An antibody Fv against bacterial ribosome recycling factor

A helical surface crowded with charged side chains poses an awkward chemical problem. Acids and bases lie close together, so a binder residue that complements one may repel its neighbor, and any polar group stripped of water needs a new partner. This site on bacterial ribosome recycling factor was such a surface.

Target sequence: MTEERRHQLVKQVSEKVEEARIAMRNIRQDALKDAKRMKDNKELSEDDLKRVEKEIDGLMSKMQAQIDEAFKAKEKDVLTV

Starting antibody: VH: QVQLVQSGAEVKKPGASVKVSCKASGYTFTKYEMNWVRQAPGQGLEWMGLIYAKIGRTNYAQKLQGRVTMTTDTSTSTAYMELRSLRSDDTAVYYCARLEARGPGNYWGQGTLVTVSS VL: DIQMTQSPSSLSASVGDRVTITCKASQNINDYLGWYQQKPGKAPKRLIYSAYNLQSGVPSRFSGSGSGTEFTLTISNLQPEDFATYYCQQLFFPPLTFGQGTKLEIK

A model of the two together, with the target as the first chain:
Amino acid sequence: MTEERRHQLVKQVSEKVEEARIAMRNIRQDALKDAKRMKDNKELSEDDLKRVEKEIDGLMSKMQAQIDEAFKAKEKDVLTV
Amino acid sequence: QVQLVQSGAEVKKPGASVKVSCKASGYTFTKYEMNWVRQAPGQGLEWMGLIYAKIGRTNYAQKLQGRVTMTTDTSTSTAYMELRSLRSDDTAVYYCARLEARGPGNYWGQGTLVTVSS
Amino acid sequence: DIQMTQSPSSLSASVGDRVTITCKASQNINDYLGWYQQKPGKAPKRLIYSAYNLQSGVPSRFSGSGSGTEFTLTISNLQPEDFATYYCQQLFFPPLTFGQGTKLEIK
Repeated sequence: MTEERRHQLVKQVSEKVEEARIAMRNIRQDALKDAKRMKDNKELSEDDLKRVEKEIDGLMSKMQAQIDEAFKAKEKDVLTV
Repeated sequence: QVQLVQSGAEVKKPGASVKVSCKASGYTFTKYEMNWVRQAPGQGLEWMGLIYAKIGRTNYAQKLQGRVTMTTDTSTSTAYMELRSLRSDDTAVYYCARLEARGPGNYWGQGTLVTVSS
Repeated sequence: DIQMTQSPSSLSASVGDRVTITCKASQNINDYLGWYQQKPGKAPKRLIYSAYNLQSGVPSRFSGSGSGTEFTLTISNLQPEDFATYYCQQLFFPPLTFGQGTKLEIK
């Protein structure tokens, strides 16, 4: 594989990672919006909302770390072969 | 080359609105978020919000919620930021920016000075 | 919202010095941190992305470290052109907040 071809693949993988990150932000925004609606409808208390928001951010942080790990593994694979 | 070109400086009175444009070139406009950042004289950088051009989804700083609207025109690759009910403390340089979290891409417009004075 | 707190707010140093600027996040942001330099009348220039990675054309005397909630920008062998204001920014979740800035002045 040529050096030029390796850089093209890393760029393609990097673009996919950025796309995935944007999709996660959209999912997070939707989840936070739904939780806020439930609080406004009195299905959640203010304390419940804070707890759910923290849980949503915790899950997103974990998913972000998984995406980062997958990118690092693929980048290493492309550049070492 | 990625380039962000903003509309010119504006002078406004309190209570008015301003709409700043940011024309993008050199990349696929719908693949990325456009951020808006402002800086009052002598002050730090303040993130205002972003818009994801593909679907028009926005996220605004809580402080500005209700006064700001961000839009895009994908046919011209142009982002817009409108700030309503202007106050003197809205005097600032307003930047559009494409900010990549995991990659090296970081592109800023030249800035647009908005002055709000009686 | 994720708050970003920089320290110090200002710093005086001499050419040739080594200086450090610290940024703390109110919650874990992994390594989603950028460092910016800004000179009067100019747009910010990003120096470092993903906490560690130098932007193209940035001198190697700049370095970034940290992850999670605490991050450091280090400038070794300070040069006259390095006197500027420095900002961190988290790029993890909106709002994509900046630190309040650190003004680095010549002693």

All structures and binding outcomes described here came from computation, and none was measured. Binder residues carry H: for the heavy chain or L: for the light chain, while target residues have no prefix. Numbering runs sequentially along each chain rather than following an antibody convention. Each design was compared with the working design, the best so far, which at first was the starting antibody.

The first design made the change L:Leu96Arg in CDR-L3, where the leucine rested against Arg25. Predicted affinity decreased sharply, and no reliable binding arrangement emerged. Placing a positive charge beside Arg25 probably caused repulsion.

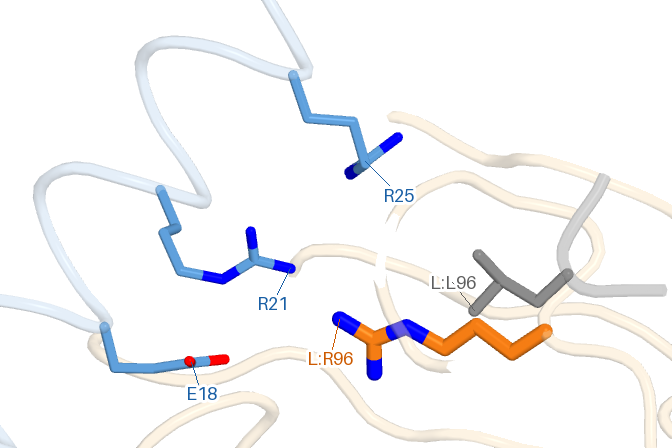
L:Leu96Arg is shown with the old side chain in gray, the new one in orange, and target residues Glu18, Arg21 and Arg25 in blue. Here and below, any dashes link polar atoms that lie close in one sampled model; the text follows the consensus of the predictions, so the two can differ.

The next design combined H:Ala101Arg in CDR-H3 with L:Tyr32Arg in CDR-L1. Both original residues lay against Arg21. The alanine also made a backbone hydrogen bond with Glu18, and the tyrosine hydrogen-bonded to Gln64 and Asp68. The pair was far inferior by the score, and the binder could not be placed with confidence. Two long cations near Arg21 may have been too much, although neither could be blamed individually.

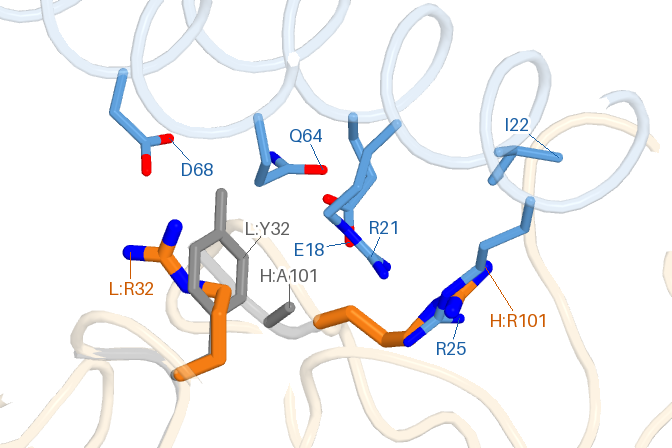
H:Ala101Arg and L:Tyr32Arg are overlaid on the earlier design's pose, with Glu18, Arg21, Ile22, Arg25, Gln64 and Asp68.

In CDR-H2, H:Leu50Phe came together with H:Arg57Gly. The leucine only grazed Arg25, whereas the arginine lay along Asn26 and Gln29, hydrogen-bonded to both, and formed a salt bridge with Asp30. Predicted affinity decreased, and the modelled complex was uncertain. Glycine could not supply those side-chain interactions, but the larger phenylalanine may also have contributed.

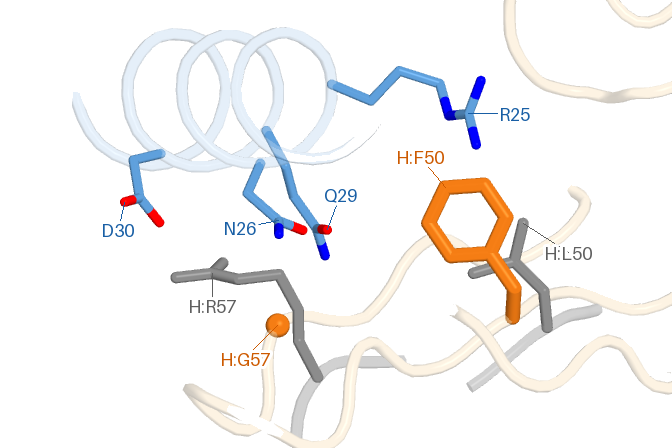
H:Leu50Phe and H:Arg57Gly are shown with Arg25, Asn26, Gln29 and Asp30.

L:Tyr32Asp replaced the tyrosine that touched Arg21, Gln64 and Asp68. Predicted affinity increased, and this became the working design. The aspartate formed a salt bridge with Arg21, while H:Glu100 settled against Glu18 and H:Arg102 against Arg21. L:Asp32 sat near the similarly charged Asp68, but L:Asp31 no longer did. Pairing with Arg21 apparently outweighed losing the tyrosine's hydrogen bonds.

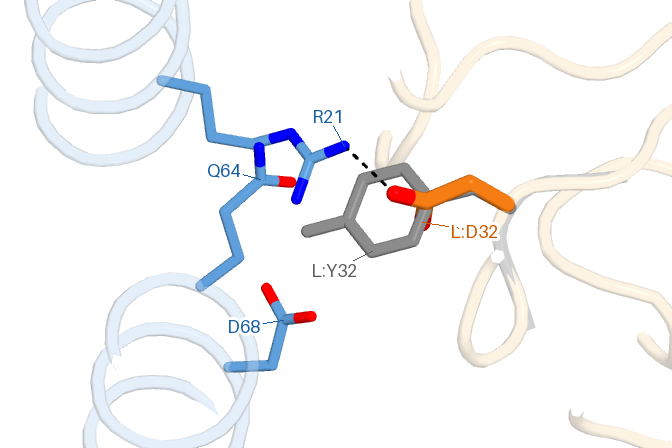
L:Tyr32Asp is shown with Arg21, Gln64 and Asp68.

H:Ala101Pro altered an alanine that now only brushed Glu18, Arg21 and Arg25. By the score this design was far inferior, and its position on the target was unresolved. Proline restricts the backbone and lacks an amide hydrogen, so it may have distorted CDR-H3.

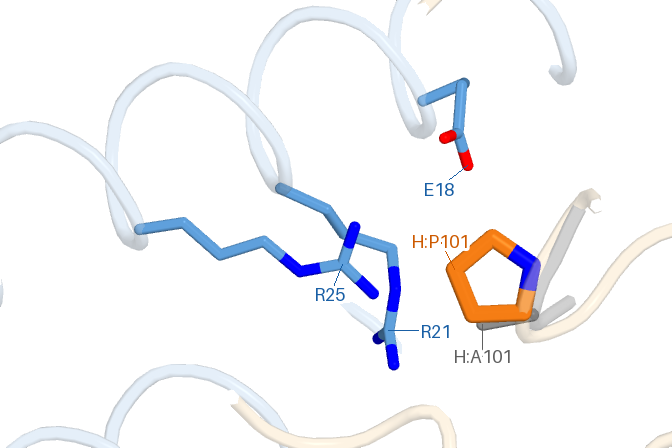
H:Ala101Pro is shown with Glu18, Arg21 and Arg25.

H:Arg57His changed the arginine that held Asn26, touched Gln29 and paired with Asp30, close to the positive Lys33. Predicted affinity decreased. Histidine kept the hydrogen bond and packing with Asn26 but lost Gln29 and Asp30. A shorter, mostly neutral side chain was probably a poor substitute for one that reached the acid.

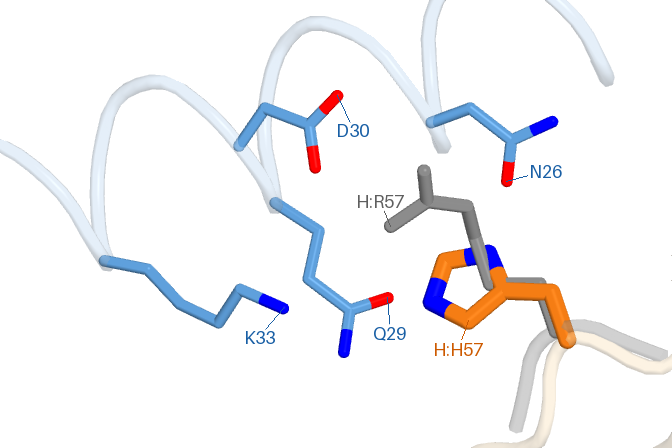
H:Arg57His is shown with Asn26, Gln29, Asp30 and Lys33.

In CDR-H3, H:Glu100Tyr replaced a glutamate lying against Glu18. Predicted affinity was essentially unchanged, so the glutamate stayed. Tyrosine touched both Glu15 and Glu18, and H:Asn59 gained a hydrogen bond to Gln29, but these extra contacts brought no evident benefit.

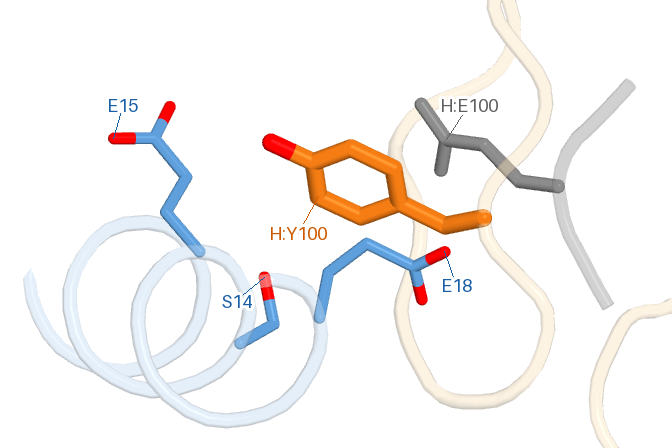
H:Glu100Tyr is shown with Ser14, Glu15 and Glu18.

L:Phe93Trp enlarged the CDR-L3 ring that sat on Arg28, Asp57 and Met60. The design was level by the score and was not kept. Tryptophan covered the same residues, suggesting that phenylalanine already provided the useful surface. Elsewhere, L:Asp31 replaced L:Asp32 as the acid close to Asp68.

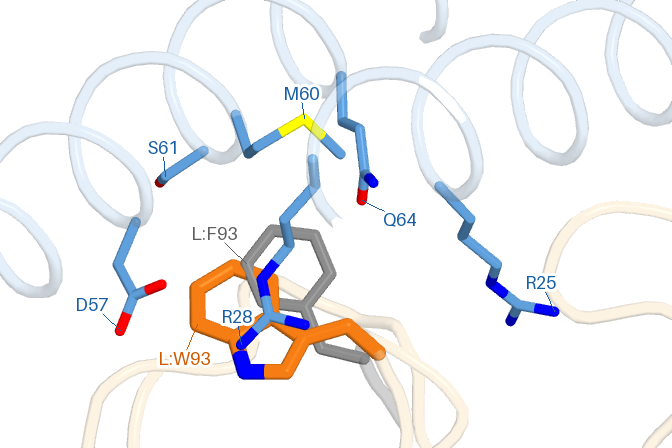
L:Phe93Trp is shown with Arg25, Arg28, Asp57, Met60, Ser61 and Gln64.

Next door, L:Phe92Leu replaced a ring resting on Ser61 and Gln64. Predicted affinity increased greatly, and the change joined the working design. Leucine stayed against Gln64 and gained a backbone hydrogen bond with Arg25. Although L:Asn28 lost its bond to Ser61, new packing appeared between L:Phe93 and Ser61, L:Leu96 and Arg25, and H:Ala101 and Arg21. Such scattered gains suggested that the smaller side chain let the binder sit closer.

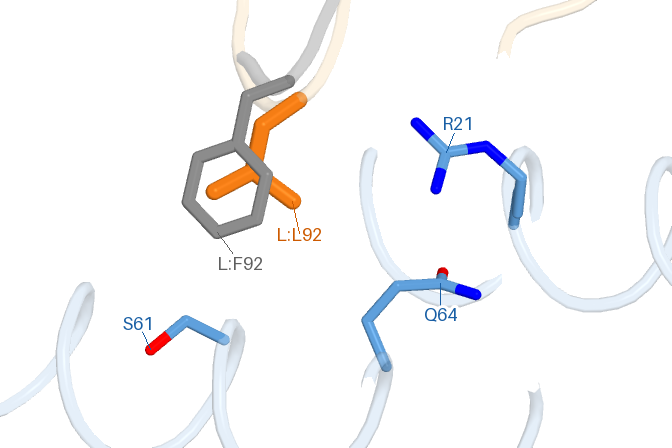
L:Phe92Leu is shown with Arg21, Ser61 and Gln64.

L:Tyr52Phe, in CDR-L2, removed the hydroxyl from a tyrosine that hydrogen-bonded to Lys72. Predicted affinity held steady, and the tyrosine was retained. Phenylalanine made no persistent contact with the target, so that hydrogen bond was probably worth little.

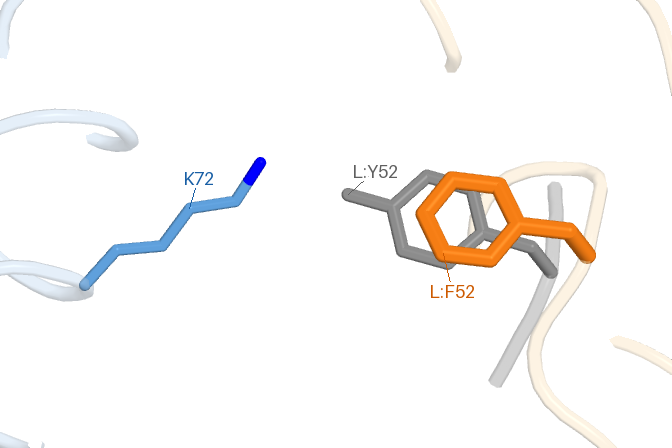
L:Tyr52Phe is shown with Lys72.

L:Leu92Tyr exchanged the leucine that touched Gln64 and made a backbone hydrogen bond with Arg25. The result was far inferior by the score, with no dependable model of the complex. Since leucine had also outperformed phenylalanine, an aromatic ring seemed too bulky here.

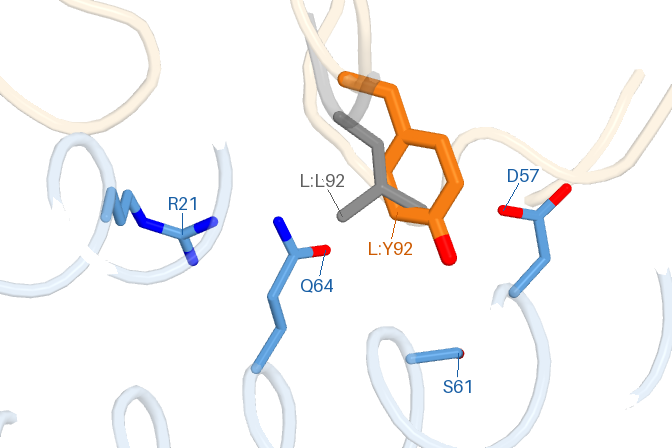
L:Leu92Tyr is shown with Arg21, Asp57, Ser61 and Gln64.

Another design paired H:Thr58Tyr in CDR-H2 with L:Phe93Leu. The threonine made a backbone hydrogen bond with Gln29, and the phenylalanine covered Arg28, Asp57, Met60 and Ser61. Predicted affinity decreased. H:Tyr58 preserved the backbone bond, but L:Leu93 no longer reached Ser61, and the hydrogen bonds from L:Gln27 to Asp57 and from L:Leu92 to Arg25 disappeared. These losses hinted at a looser light chain, although the two changes were not tested separately.

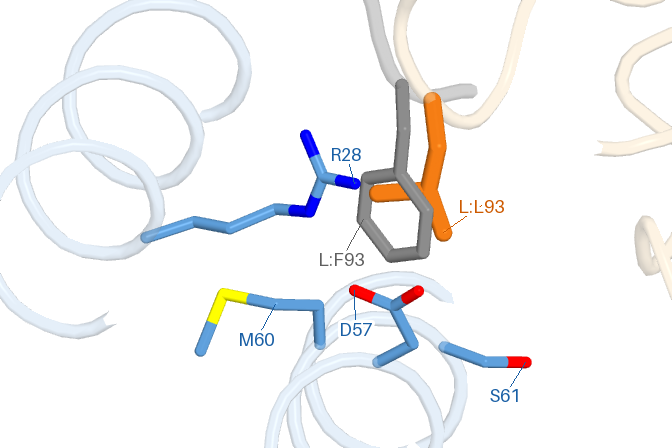
L:Phe93Leu is shown with Arg28, Asp57, Met60 and Ser61.

H:Pro104Tyr and L:Pro94Tyr replaced a proline in each CDR3. H:Pro104 scarcely reached Ser14, while L:Pro94 lay on Arg25 and made a backbone hydrogen bond with Arg28. This design was superior by the score, and both changes were carried forward. H:Tyr104 rested on Ser14 and hydrogen-bonded to Glu75. L:Tyr94 kept the proline's contacts, adding a hydrogen bond to Arg25 and packing against Gln29.

The heavy chain also adjusted. H:Tyr32 traded contact with Glu18 for a hydrogen bond to Glu15, H:Lys54 paired with Glu19, H:Asn59 bonded to Asn26, and H:Arg57 let go of Gln29. Tyrosine's broad ring and polar tip plausibly suited this charged surface, but the credit belonged to the pair.

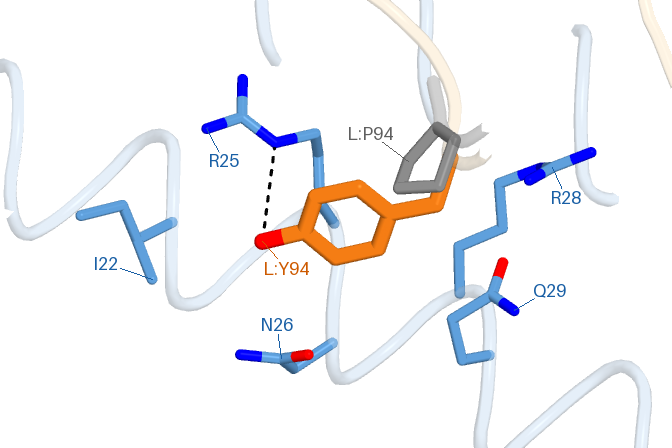
L:Pro94Tyr is shown with Ile22, Arg25, Asn26, Arg28 and Gln29.

H:Arg57Tyr replaced the arginine that still engaged Asn26 and Asp30. Predicted affinity decreased steeply. Tyrosine lay against Asn26 without the hydrogen bond or the salt bridge, and H:Asn59 also lost its bond to Asn26. As with histidine, leaving Asp30 without its partner was a likely cause.

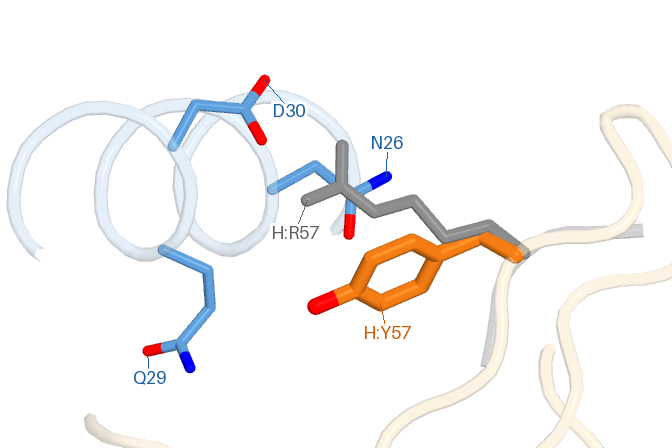
H:Arg57Tyr is shown with Asn26, Gln29 and Asp30.

L:Asp31Lys reversed a CDR-L1 charge that paired with Lys72 but lay near Asp68. The score could hardly distinguish the designs, and the aspartate remained. Lysine lost the salt bridge and sat near Lys72, so one repulsion had apparently been exchanged for another.

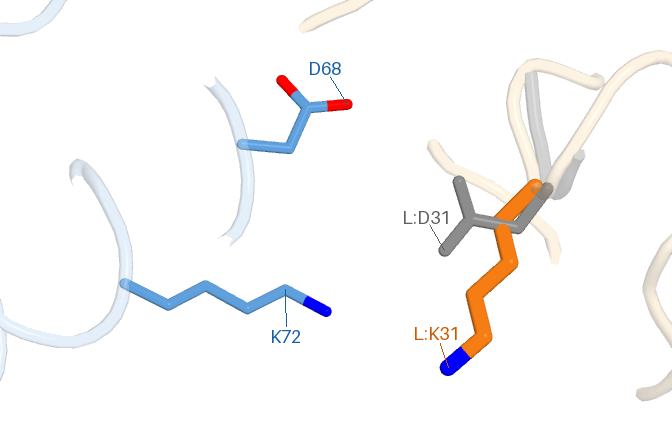
L:Asp31Lys is shown with Asp68 and Lys72.

H:Glu100Arg reversed the charge resting against Glu18. Predicted affinity stayed about the same, and the change was not adopted. Arginine formed a salt bridge with Glu18 and hydrogen bonds with Ser14. Meanwhile H:Arg102 left Phe71 and came near the positive Arg21, which may have cancelled the gain.

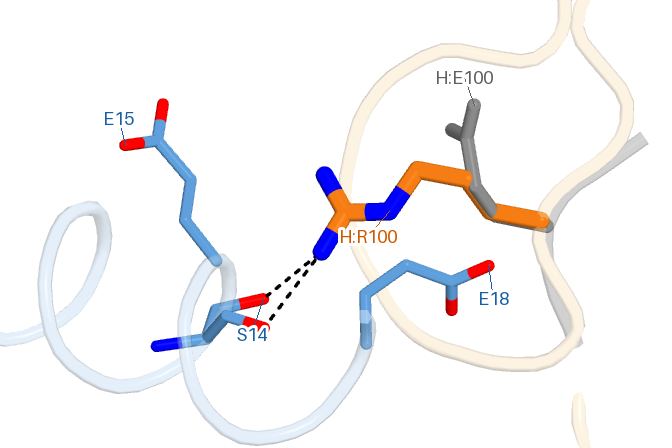
H:Glu100Arg is shown with Ser14, Glu15 and Glu18.

H:Glu100Tyr was then tried in the current working design, again replacing the glutamate beside Glu18. It was comparable by the score and was set aside. Tyrosine maintained the packing and hydrogen-bonded to the backbone of Ser14, perhaps merely replacing a bond to water.

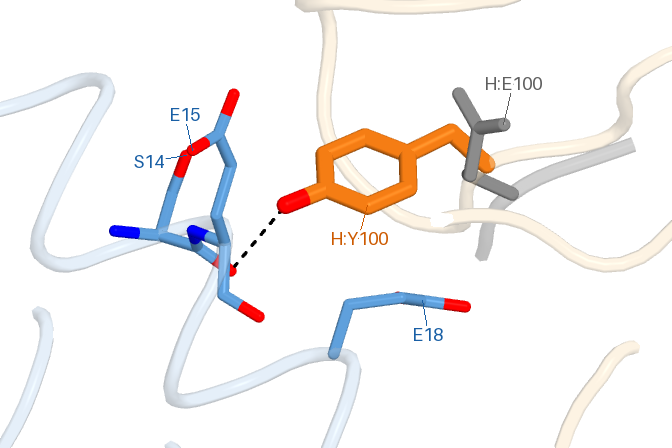
H:Glu100Tyr is shown with Ser14, Glu15 and Glu18.

H:Glu100Ile put a nonpolar side chain in place of the same glutamate on Glu18. Predicted affinity showed no clear shift, leaving the working design as it was. Isoleucine touched Glu18 and L:Tyr94 gained contact with Asn26, while H:Arg102 again left Phe71 and neared Arg21. The position seemed tolerant of very different chemistry.

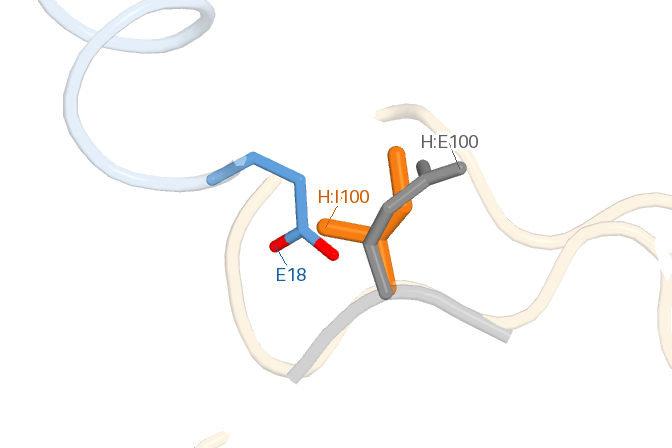
H:Glu100Ile is shown with Glu18.

The best design overall carried L:Tyr32Asp, L:Phe92Leu, L:Pro94Tyr and H:Pro104Tyr. It was far superior to the starting antibody by the score, and its interface was predicted with confidence.

Final sequence: VH: QVQLVQSGAEVKKPGASVKVSCKASGYTFTKYEMNWVRQAPGQGLEWMGLIYAKIGRTNYAQKLQGRVTMTTDTSTSTAYMELRSLRSDDTAVYYCARLEARGYGNYWGQGTLVTVSS VL: DIQMTQSPSSLSASVGDRVTITCKASQNINDDLGWYQQKPGKAPKRLIYSAYNLQSGVPSRFSGSGSGTEFTLTISNLQPEDFATYYCQQLLFYPLTFGQGTKLEIK

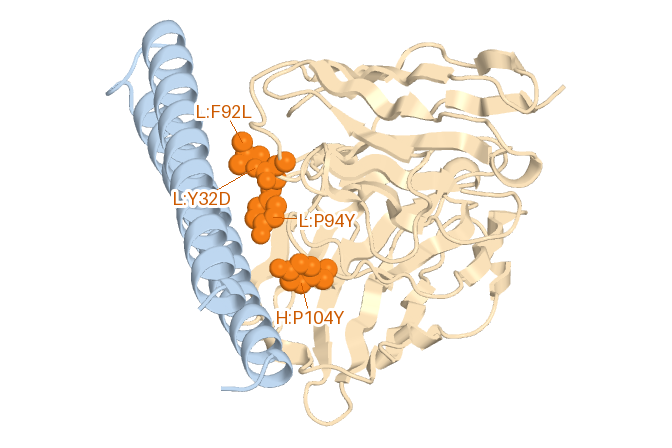
The whole final complex is shown with the target in pale blue, the binder in pale orange, and side chains that differ from the start as orange spheres.

For this target, the predictions favored specific charge pairs, most clearly an aspartate at L:32 facing Arg21 and an arginine at H:57 reaching Asn26 and Asp30. Salt bridges from H:Lys31 to Glu15, H:Glu33 to Arg25 and H:Arg102 to Asp68 were present in both the starting and final models, but those residues were never varied. In CDR-L3, the preference was for leucine at L:92 and probably an aromatic ring at L:93 over Arg28, Asp57 and Met60. Tyrosines at L:94 and H:104 were favored as a pair, while the changes tried at H:100, L:31 and L:52 made little difference. The predictions argued against aromatic bulk at L:92, proline at H:101, replacing H:Arg57, and adding arginine beside Arg25 or, less certainly, Arg21.